Mutating a minibinder against an AMMECR1 domain-containing protein

The starting design is a 64-residue minibinder that sets its second and third helices and its C-terminal tail against the target, an AMMECR1 domain-containing protein from Spirochaetota.

Starting design: GTEYERRLKKFMENFDPKNLEDVAKYYRMARYMLENAKSEEERRRYYRLIYRYEKKFFGKPLLQ

Target: MDRMVHKQLLSLAREAIAGTLTHNPTPLCERLKAENSLPFSLEMGCFVTLKTDKGDLRGCIGNLWGRGPLYQEIPALARQSAFSDPRFHPVTEEELPHLIIEISLLSSMRSIENWSDIRLGIDGVLLTHGYHRAVFLPQVAVEQGWDLPTMLSHLSMKAGLYPQAYLDAACSFEVFQAEVFGEDQL

This is the structural model for those sequences.
Amino acid sequence: MDRMVHKQLLSLAREAIAGTLTHNPTPLCERLKAENSLPFSLEMGCFVTLKTDKGDLRGCIGNLWGRGPLYQEIPALARQSAFSDPRFHPVTEEELPHLIIEISLLSSMRSIENWSDIRLGIDGVLLTHGYHRAVFLPQVAVEQGWDLPTMLSHLSMKAGLYPQAYLDAACSFEVFQAEVFGEDQL
Amino acid sequence: GTEYERRLKKFMENFDPKNLEDVAKYYRMARYMLENAKSEEERRRYYRLIYRYEKKFFGKPLLQ
């Protein structure tokens, strides 16, 4: 997506948080909803991440696949990240000017046959084995310094399985990519 | 704190993030605590405790 679309999506998120704190309307959301046009009507997985101006995590809520149009989901996830992330107290009005908003847009999932085809740093990975499921976003292995078997061992354990479970023929893998942009990049 | 909080804190005293047996036990303990929280307040305390350990040993949250 181009830079102007990124700016509008970030503005959607910010107005949702600010509007909630100050009891003000969300006119950008209402306009984009009335237009109901691409790319804002796209349904795709997304995450809204809030960071402090020092770069520390302040909240992060998202979904792996689309549950509605972006003009609706981005404001909803922004409010959840600000006010409903259980790891943090709700964002206050005093904090608002010091937040940095980041959005991740996820491609559709693609099944792959061999886990050896996963590209570290490029692919997010969903592991499924029966009722056991776990995901890592693309950056996780690189941030940790993991090689592919180590990342998949962690993913297996995150799913509630033993470390070598990713070798089981009953495991299935899906991959996706993320488009990441933030207010600090505008 | 609760017995789950005390057990996790004790376990993490000698936690080695490069030992896969430790990591497996960590994930099981963390998930079990969250599933068995008796109130929303207790669940939030567990999320915050888990986040502090993940930040300490991995720099970022891993459990979503």
């Amino acid at each position: 997506m181009d830079r102007m679309v990124h700016k509008q999506l970030l503005s959607l998120a910010r107005e949702a948080i600010a509007g909630t704190l100050t009891h003000n309307p969300t006119p950008l959301c209402e306009r984009l909803k009335a237009e109901n046009s691409l790319p804002f009507s796209l349904e795709m997985g997304c995450f809204v991440t809030l960071k402090t101006d020092k770069g520390d995590l302040r909240g992060c809520i998202g979904n792996l696949w689309g549950r509605g149009p972006l003009y609706q989901e981005i404001p909803a996830l922004a409010r959840q990240s600000a006010f409903s992330d259980p790891r943090f107290h709700p964002v206050t009005e005093e904090e608002l000017p010091h937040l940095i908003i980041e959005i991740s847009l996820l491609s559709s999932m693609r099944s792959i046959e061999n886990w050896s085809d996963i590209r570290l740093g490029i692919d997010g990975v969903l592991l499924t084995h029966g009722y056991h499921r776990a995901v890592f976003l693309p950056q996780v292995a690189v941030e940790q310094g993991w090689d592919l078997p180590t990342m998949l061992s962690h993913l297996s354990m995150k799913a509630g399985l033993y470390p070598q479970a990713y070798l089981d023929a009953a495991c299935s893998f899906e991959v996706f990519q993320a488009e990441v942009f933030g207010e600090d990049q505008l | 704190g609760t017995e789950y909080e005390r057990r996790l804190k004790k376990f993490m005293e000698n936690f080695d993030p490069k030992n896969l047996e430790d990591v497996a036990k960590y994930y099981r303990m963390a998930r079990y605590m969250l599933e068995n929280a008796k109130s929303e307040e207790e669940r939030r305390r567990y999320y915050r405790l888990i986040y502090r350990y993940e930040k300490k040993f991995f720099g970022k949250p891993l459990l979503q």

From binder helix 2, Leu20, Val23, Ala24 and Tyr27 gather around target Met157, in a helical patch that includes His154 and Lys158. From helix 3, Arg44, Tyr47, Arg48 and Tyr51 follow the target loop of Pro86, Arg87 and Phe88, while Phe58 meets target Gln144 and His154. The tail reaches target Leu57, Glu143, Trp146 and Lys158.

Every structure here is predicted, and every verdict on binding is computed from those structures, not measured. Each mutant is made from, and compared with, the incumbent, the best design so far.

1. Q: Binder Tyr27, in helix 2, lies against target Met157 and Lys158. What does Tyr27→Gln do? A: The mutant is predicted to bind more weakly, so tyrosine stays. Glutamine keeps the contact with Met157 but not with Lys158, while binder Leu20 gains one with target His154. A flexible amide probably covers the nonpolar parts of this patch less well than a broad ring.

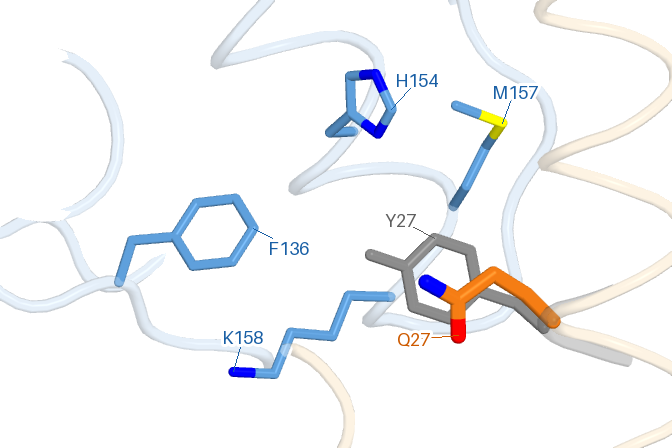
Tyr27→Gln is shown with the old side chain in gray, the new one in orange, and target Phe136, His154, Met157 and Lys158 in blue. Only one of the repeated predictions is pictured each time, with dashes for its possible hydrogen bonds; the text goes by what most predictions agree on, which may be fewer bonds.

2. Q: One turn along helix 2, Arg31 hydrogen-bonds to the backbone of target Lys158. How does Arg31→Ile fare? A: Predicted binding is improved, and this mutant becomes the incumbent. Isoleucine only grazes target Met157, Lys158 and Gly160, but binder Tyr27 now hydrogen-bonds to target His154, and binder Gln64 gains a backbone hydrogen bond to target Lys158. Removing a long, positive side chain beside a lysine may let the neighboring residues settle more favorably.

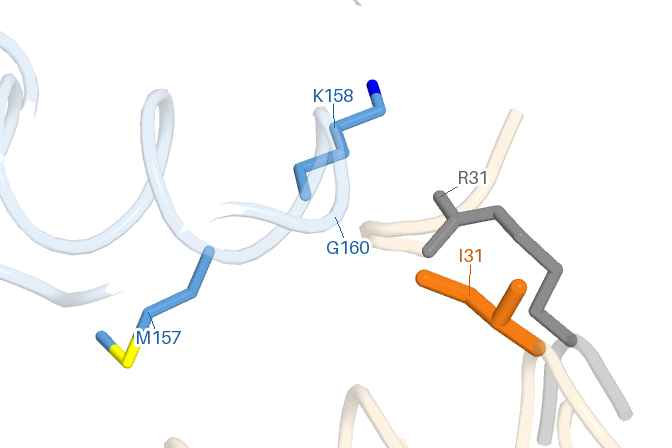
Arg31→Ile is shown with target Met157, Lys158 and Gly160.

3. Q: Binder Tyr27 now bonds to target His154 and rests against it, Met157 and Lys158. What follows from Tyr27→Glu? A: By the model, this mutant is far less likely to bind, and it is dropped. It cannot be placed reliably on the target, so its contacts are unknown. A plausible cost is putting a charge that needs water where a ring covered largely nonpolar surface.

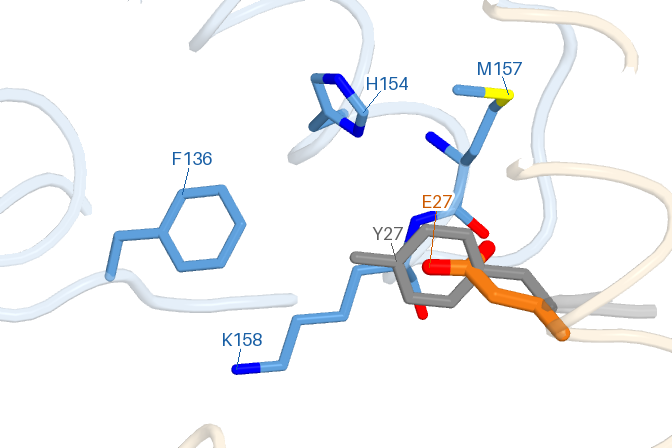
Tyr27→Glu appears beside target Phe136, His154, Met157 and Lys158.

4. Q: Leu63, in the binder's tail, just brushes target Lys158. Does Leu63→Phe change anything? A: Predicted binding is essentially unchanged, and the incumbent stands. Phenylalanine makes only glancing contact with target Arg87 and Lys158, and binder Gln64 loses its backbone bond to Lys158. The position seems too peripheral for a larger hydrophobic group to bury much surface.

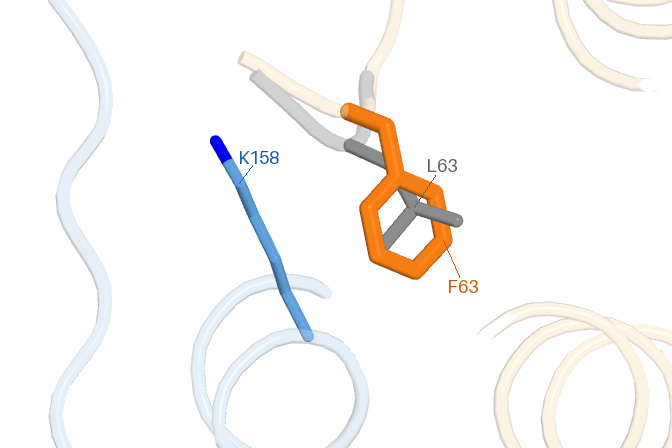
Leu63→Phe is drawn next to target Lys158.

5. Q: Also in the tail, Pro61 sits against target Leu57. What happens with Pro61→Met? A: Predicted binding is greatly reduced, so proline remains. Methionine touches target Leu57 and Arg87, and binder Lys55 gains a salt bridge to target Asp56. However, binder Arg48 and Tyr51 lose their packing against Arg87, and binder Lys60 leaves target Glu143. Proline restricts the backbone, so replacing it may loosen the tail and disturb nearby contacts.

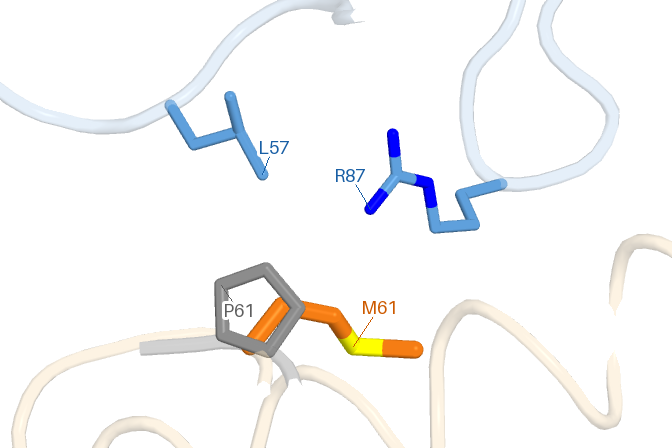
Pro61→Met is shown with target Leu57 and Arg87.

6. Q: Binder Tyr27 covers target Met157 and Lys158 and hydrogen-bonds to His154. What about Tyr27→Phe, the same ring without the hydroxyl? A: It underperforms the incumbent in silico and is set aside. The ring still meets Met157 and Lys158, but the hydrogen bond is gone, and binder Val23 and Phe58 also part from His154. Binder Tyr47 loses target Arg87, while binder Leu62 gains target Phe136. The hydroxyl appears to help organize the interface around the histidine.

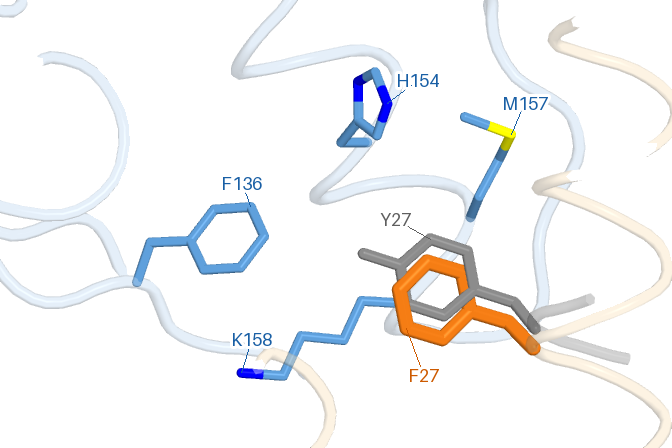
Target Phe136, His154, Met157 and Lys158 are drawn around Tyr27→Phe.

7. Q: Arg48, in binder helix 3, lies along target Arg87 and hydrogen-bonds to target His89 and the backbone of Pro86. Where does Arg48→Leu lead? A: The mutant is predicted to bind much more weakly, and arginine is kept. Leucine contacts target Phe88 instead, and binder Arg44 gains target Arg87 and Phe88. Binder Tyr51 trades its packing against those residues for a hydrogen bond to the backbone of target Leu57, and binder Gln64 loses its bond to target Lys158. Arginine's reach and hydrogen-bond donors probably keep the helix aligned with this loop.

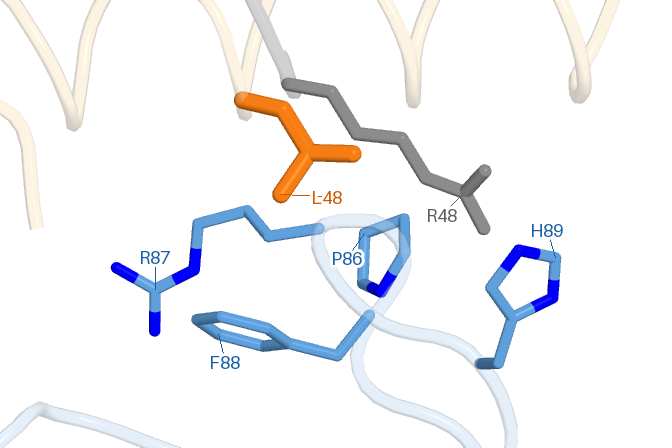
Arg48→Leu appears with target Pro86, Arg87, Phe88 and His89.

8. Q: Tyr4, in binder helix 1, has no consistent contact with the target. What is the effect of Tyr4→Asp? A: The mutant performs about as well as the incumbent in silico and is not adopted. Aspartate does not engage the target either, and although binder Tyr51 loses a contact with target Leu57, little seems to follow. Distance from the interface likely explains the tolerance.

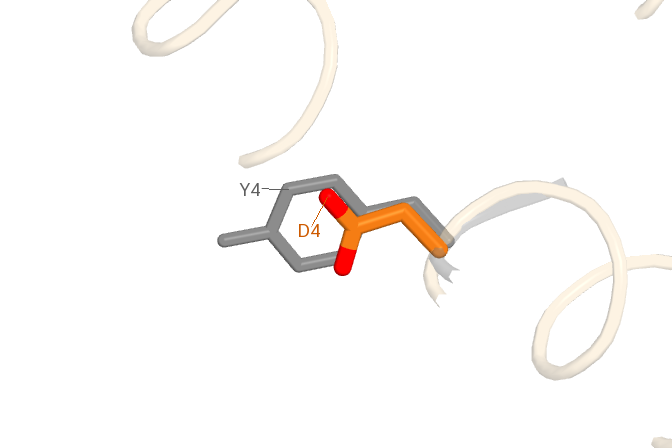
Tyr4→Asp is shown with no target residue near enough to draw.

9. Q: In the tail, Leu62 leans on target Trp146 and makes a backbone hydrogen bond to target Lys158. How does Leu62→Ile compare? A: Predicted binding is about the same, so leucine stays. Isoleucine keeps the backbone bond but gives up the packing against Trp146. This suggests that the position of the main chain matters more here than the exact branching of the side chain.

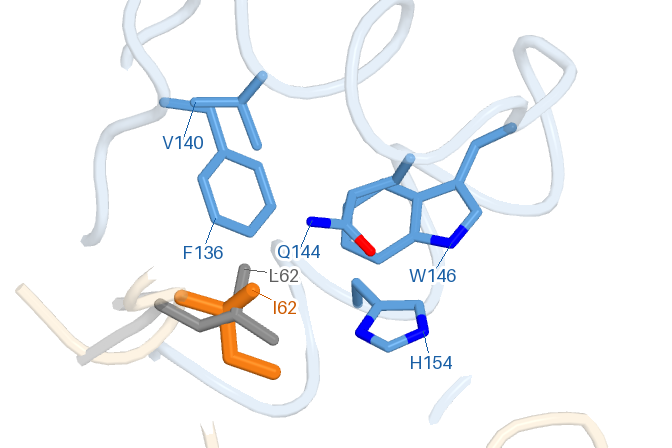
Leu62→Ile is drawn among target Phe136, Val140, Gln144, Trp146 and His154.

10. Q: Lys60, near the start of the binder's tail, rests against target Glu143. What comes of Lys60→Gly? A: This mutant is predicted to bind more tightly and takes over as the incumbent, carrying Ile31 with it. Glycine has no lasting target contact, but binder Lys55 forms a salt bridge with target Asp56, while binder Gln64 loses its bond to target Lys158. Glycine's backbone freedom may ease the turn out of helix 3. The bridge could help, though it also appears with Pro61→Met and so guarantees nothing.

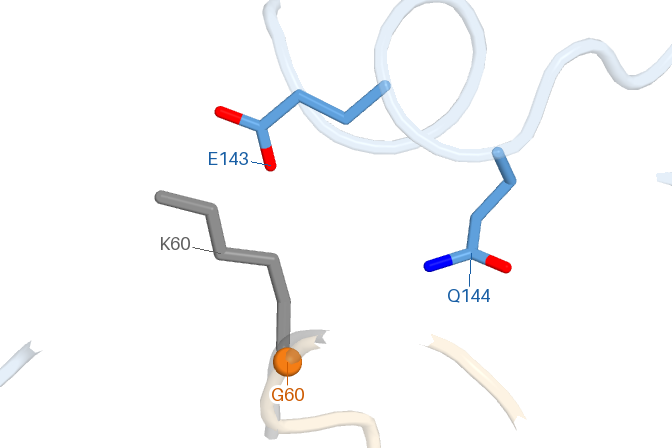
Lys60→Gly is shown with target Glu143 and Gln144.

11. Q: In this incumbent, binder Arg48 still lies along target Arg87. What does Arg48→Asn bring? A: Predicted binding is reduced, and the mutation is discarded. Asparagine hydrogen-bonds to the backbone of Arg87, and binder Gln64 to the backbone of target Cys60. A short polar group can evidently engage the loop, but like leucine it seems unable to replace arginine's packing against Arg87.

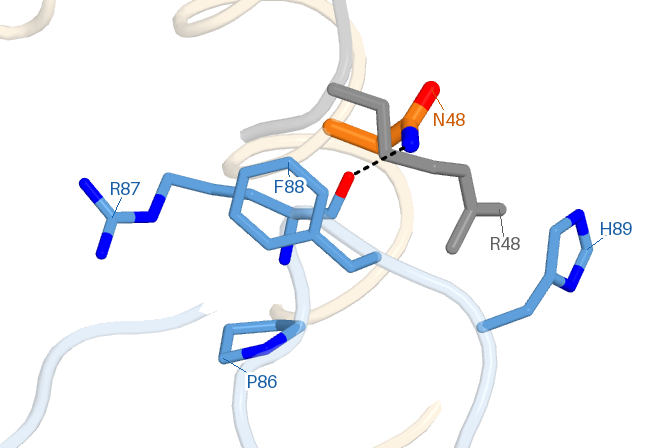
Arg48→Asn appears beside target Pro86, Arg87, Phe88 and His89.

12. Q: Binder Tyr27 still spans target His154, Met157 and Lys158, with its hydrogen bond to the histidine. What happens with Tyr27→Ile? A: The mutant is far less likely to bind, by the model, and tyrosine is retained. No dependable arrangement of the complex emerges. Hydrophobicity alone appears insufficient, since a short, branched side chain offers neither the flat ring nor the hydroxyl at its tip.

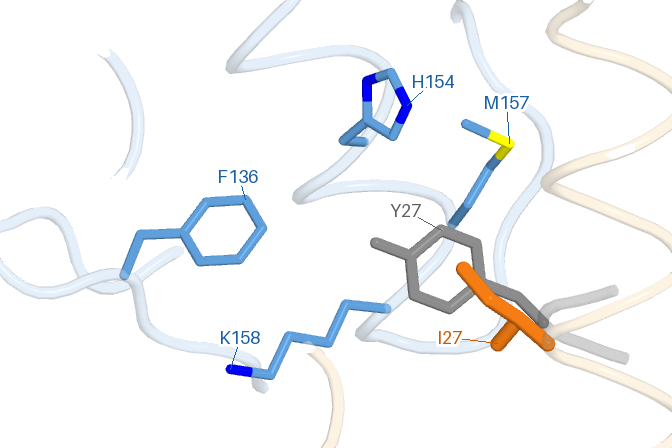
Tyr27→Ile is shown with target Phe136, His154, Met157 and Lys158.

13. Q: Ile50 belongs to binder helix 3 but makes no regular contact with the target. How does Ile50→Asn turn out? A: It is predicted to bind more weakly, leaving the incumbent in place. Asparagine also stays clear of the target, and binder Val23 loses touch with target His154. The contacts explain little here; asparagine may weaken the helix or the binder's internal packing.

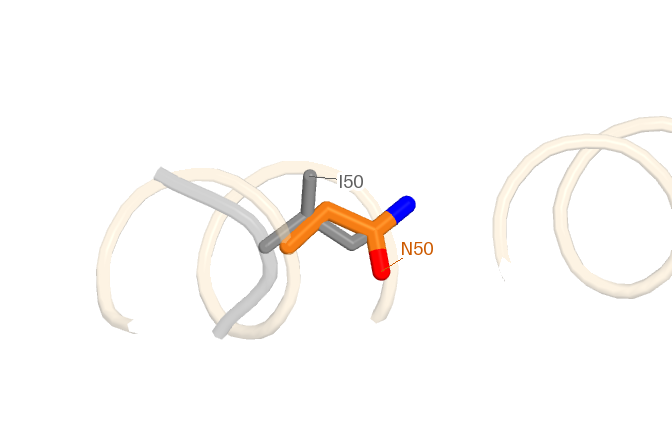
Ile50→Asn is shown with no target residue in drawing range.

14. Q: Binder Pro61, now following a glycine, still meets target Leu57. What is the result of Pro61→Leu? A: The mutant underperforms by a wide margin in silico and is not kept. Leucine contacts target Glu143 instead of Leu57. Binder Tyr27 loses its packing against target His154, while binder Leu20 gains target Pro163. As with methionine, a hydrophobic side chain seems no substitute for proline's constraint on the tail.

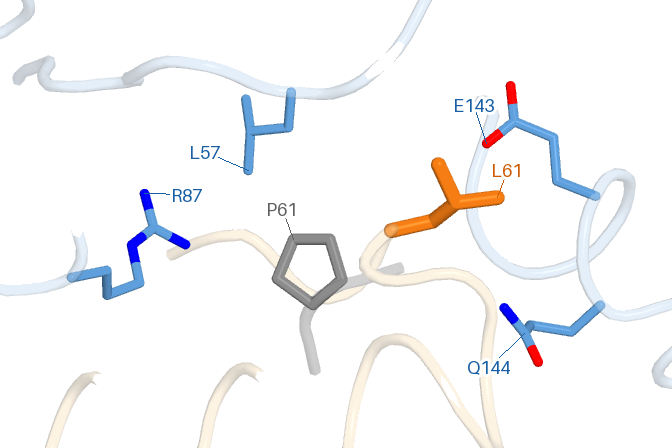
Pro61→Leu is drawn with target Leu57, Arg87, Glu143 and Gln144.

15. Q: Ile31, in binder helix 2, lightly touches target Met157 and Lys158. What about Ile31→Glu? A: By the model, the mutant is less likely to bind, so isoleucine stays. Glutamate merely skims Lys158 and forms no salt bridge. Binder Tyr27 loses both its bond and its packing with target His154, and binder Leu62 leaves target Trp146, though binder Leu20 gains target Pro163. With both arginine and glutamate trailing isoleucine, this site seems to prefer a nonpolar residue to either charge.

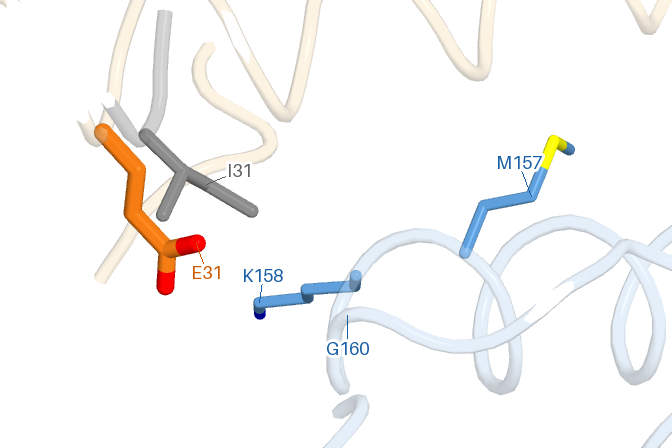
Ile31→Glu appears with target Met157, Lys158 and Gly160.

16. Q: Ala37, in the loop between binder helices 2 and 3, has no persistent target contact. What does Ala37→Pro do? A: The mutant outperforms the incumbent in silico and replaces it. Proline does not engage the target itself, but binder Ile31 now settles against target Lys158, binder Arg43 against target Pro86, and binder Gln64 against target Arg87. A stiffer connecting loop may hold the helices in an orientation that suits the target.

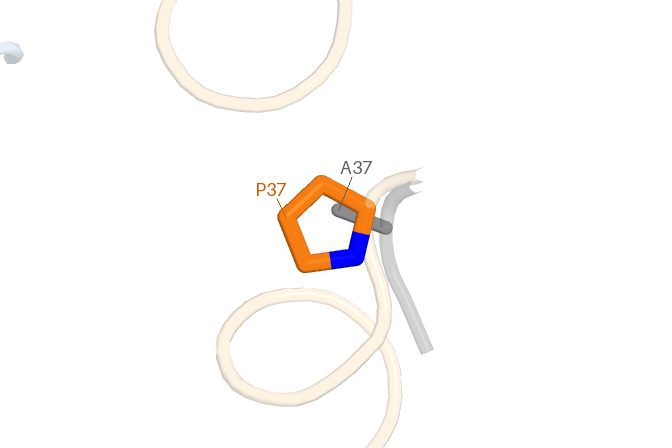
Ala37→Pro is shown with no target residue close enough to include.

17. Q: Tyr47, in binder helix 3, lies over target Pro86 and Arg87. How does Tyr47→His fare? A: Predicted binding is effectively unchanged, and the incumbent keeps its tyrosine. Histidine covers the same target residues. A smaller flat ring apparently serves here, with no evident need for the hydroxyl that matters at binder position 27.

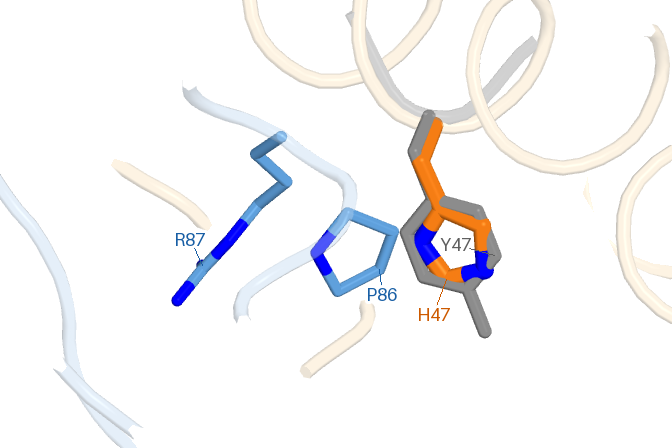
Tyr47→His is drawn beside target Pro86 and Arg87.

18. Q: Binder Pro61 continues to rest on target Leu57. What follows from Pro61→Arg? A: The mutant is predicted to bind more weakly, and proline stays. Arginine forms a salt bridge with target Glu143 but leaves Leu57. Binder Leu62 gains target Phe136, and binder Gln64 loses its packing against target Arg87. The charge pair probably fails to repay the loss of proline's hold on the tail's shape.

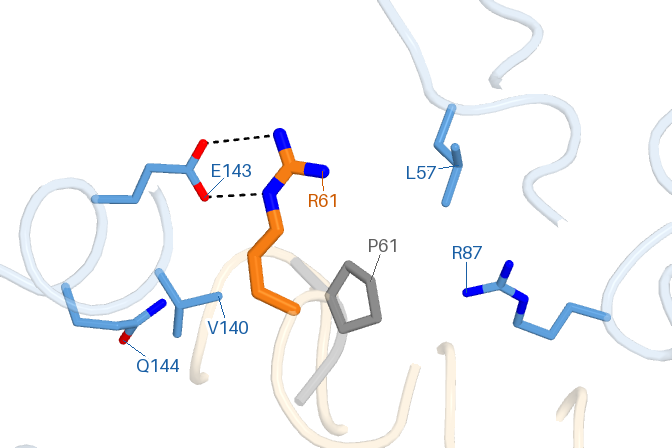
Pro61→Arg is shown with target Leu57, Arg87, Val140, Glu143 and Gln144.

The best design overall carries Arg31→Ile, Lys60→Gly and Ala37→Pro. It is predicted to bind much more tightly than the starting design, and its interface is modelled with confidence.

Final design: GTEYERRLKKFMENFDPKNLEDVAKYYRMAIYMLENPKSEEERRRYYRLIYRYEKKFFGGPLLQ

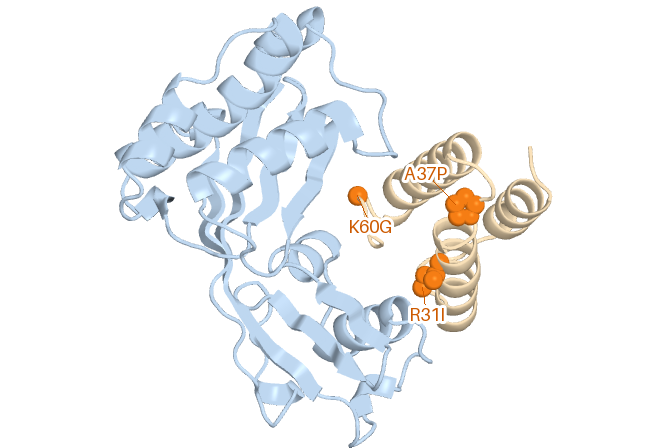
The whole final complex is shown with the target in pale blue, the binder in pale orange, and side chains that differ from the start as orange spheres.

What does this target want from a binder? The predictions favor tyrosine at binder position 27, with its ring over target Met157 and Lys158 and its hydroxyl bonded to His154. They favor a long arginine at 48, lying along target Arg87, and proline at 61, against target Leu57. Away from these anchors they favor nonpolar isoleucine at 31, glycine at 60 and proline at 37, which seem to act mainly by positioning other residues.

The modelled interface also uses binder Val23 and Ala24 against target Met157, binder Tyr51 against target Leu57, Arg87 and Phe88, binder Lys55 against target Asp56, and binder Phe58 against target Gln144 and His154, though no mutant tests these directly. There is latitude at binder position 47 for either ring tried, at 62 for leucine or isoleucine, and at 4 and 63.

The predictions argue against removing the ring or hydroxyl at 27, shortening 48, replacing the proline at 61, placing a charge at 31, or exchanging Ile50 for asparagine. A new hydrogen bond or salt bridge is no assurance of better predicted binding when it costs an anchor.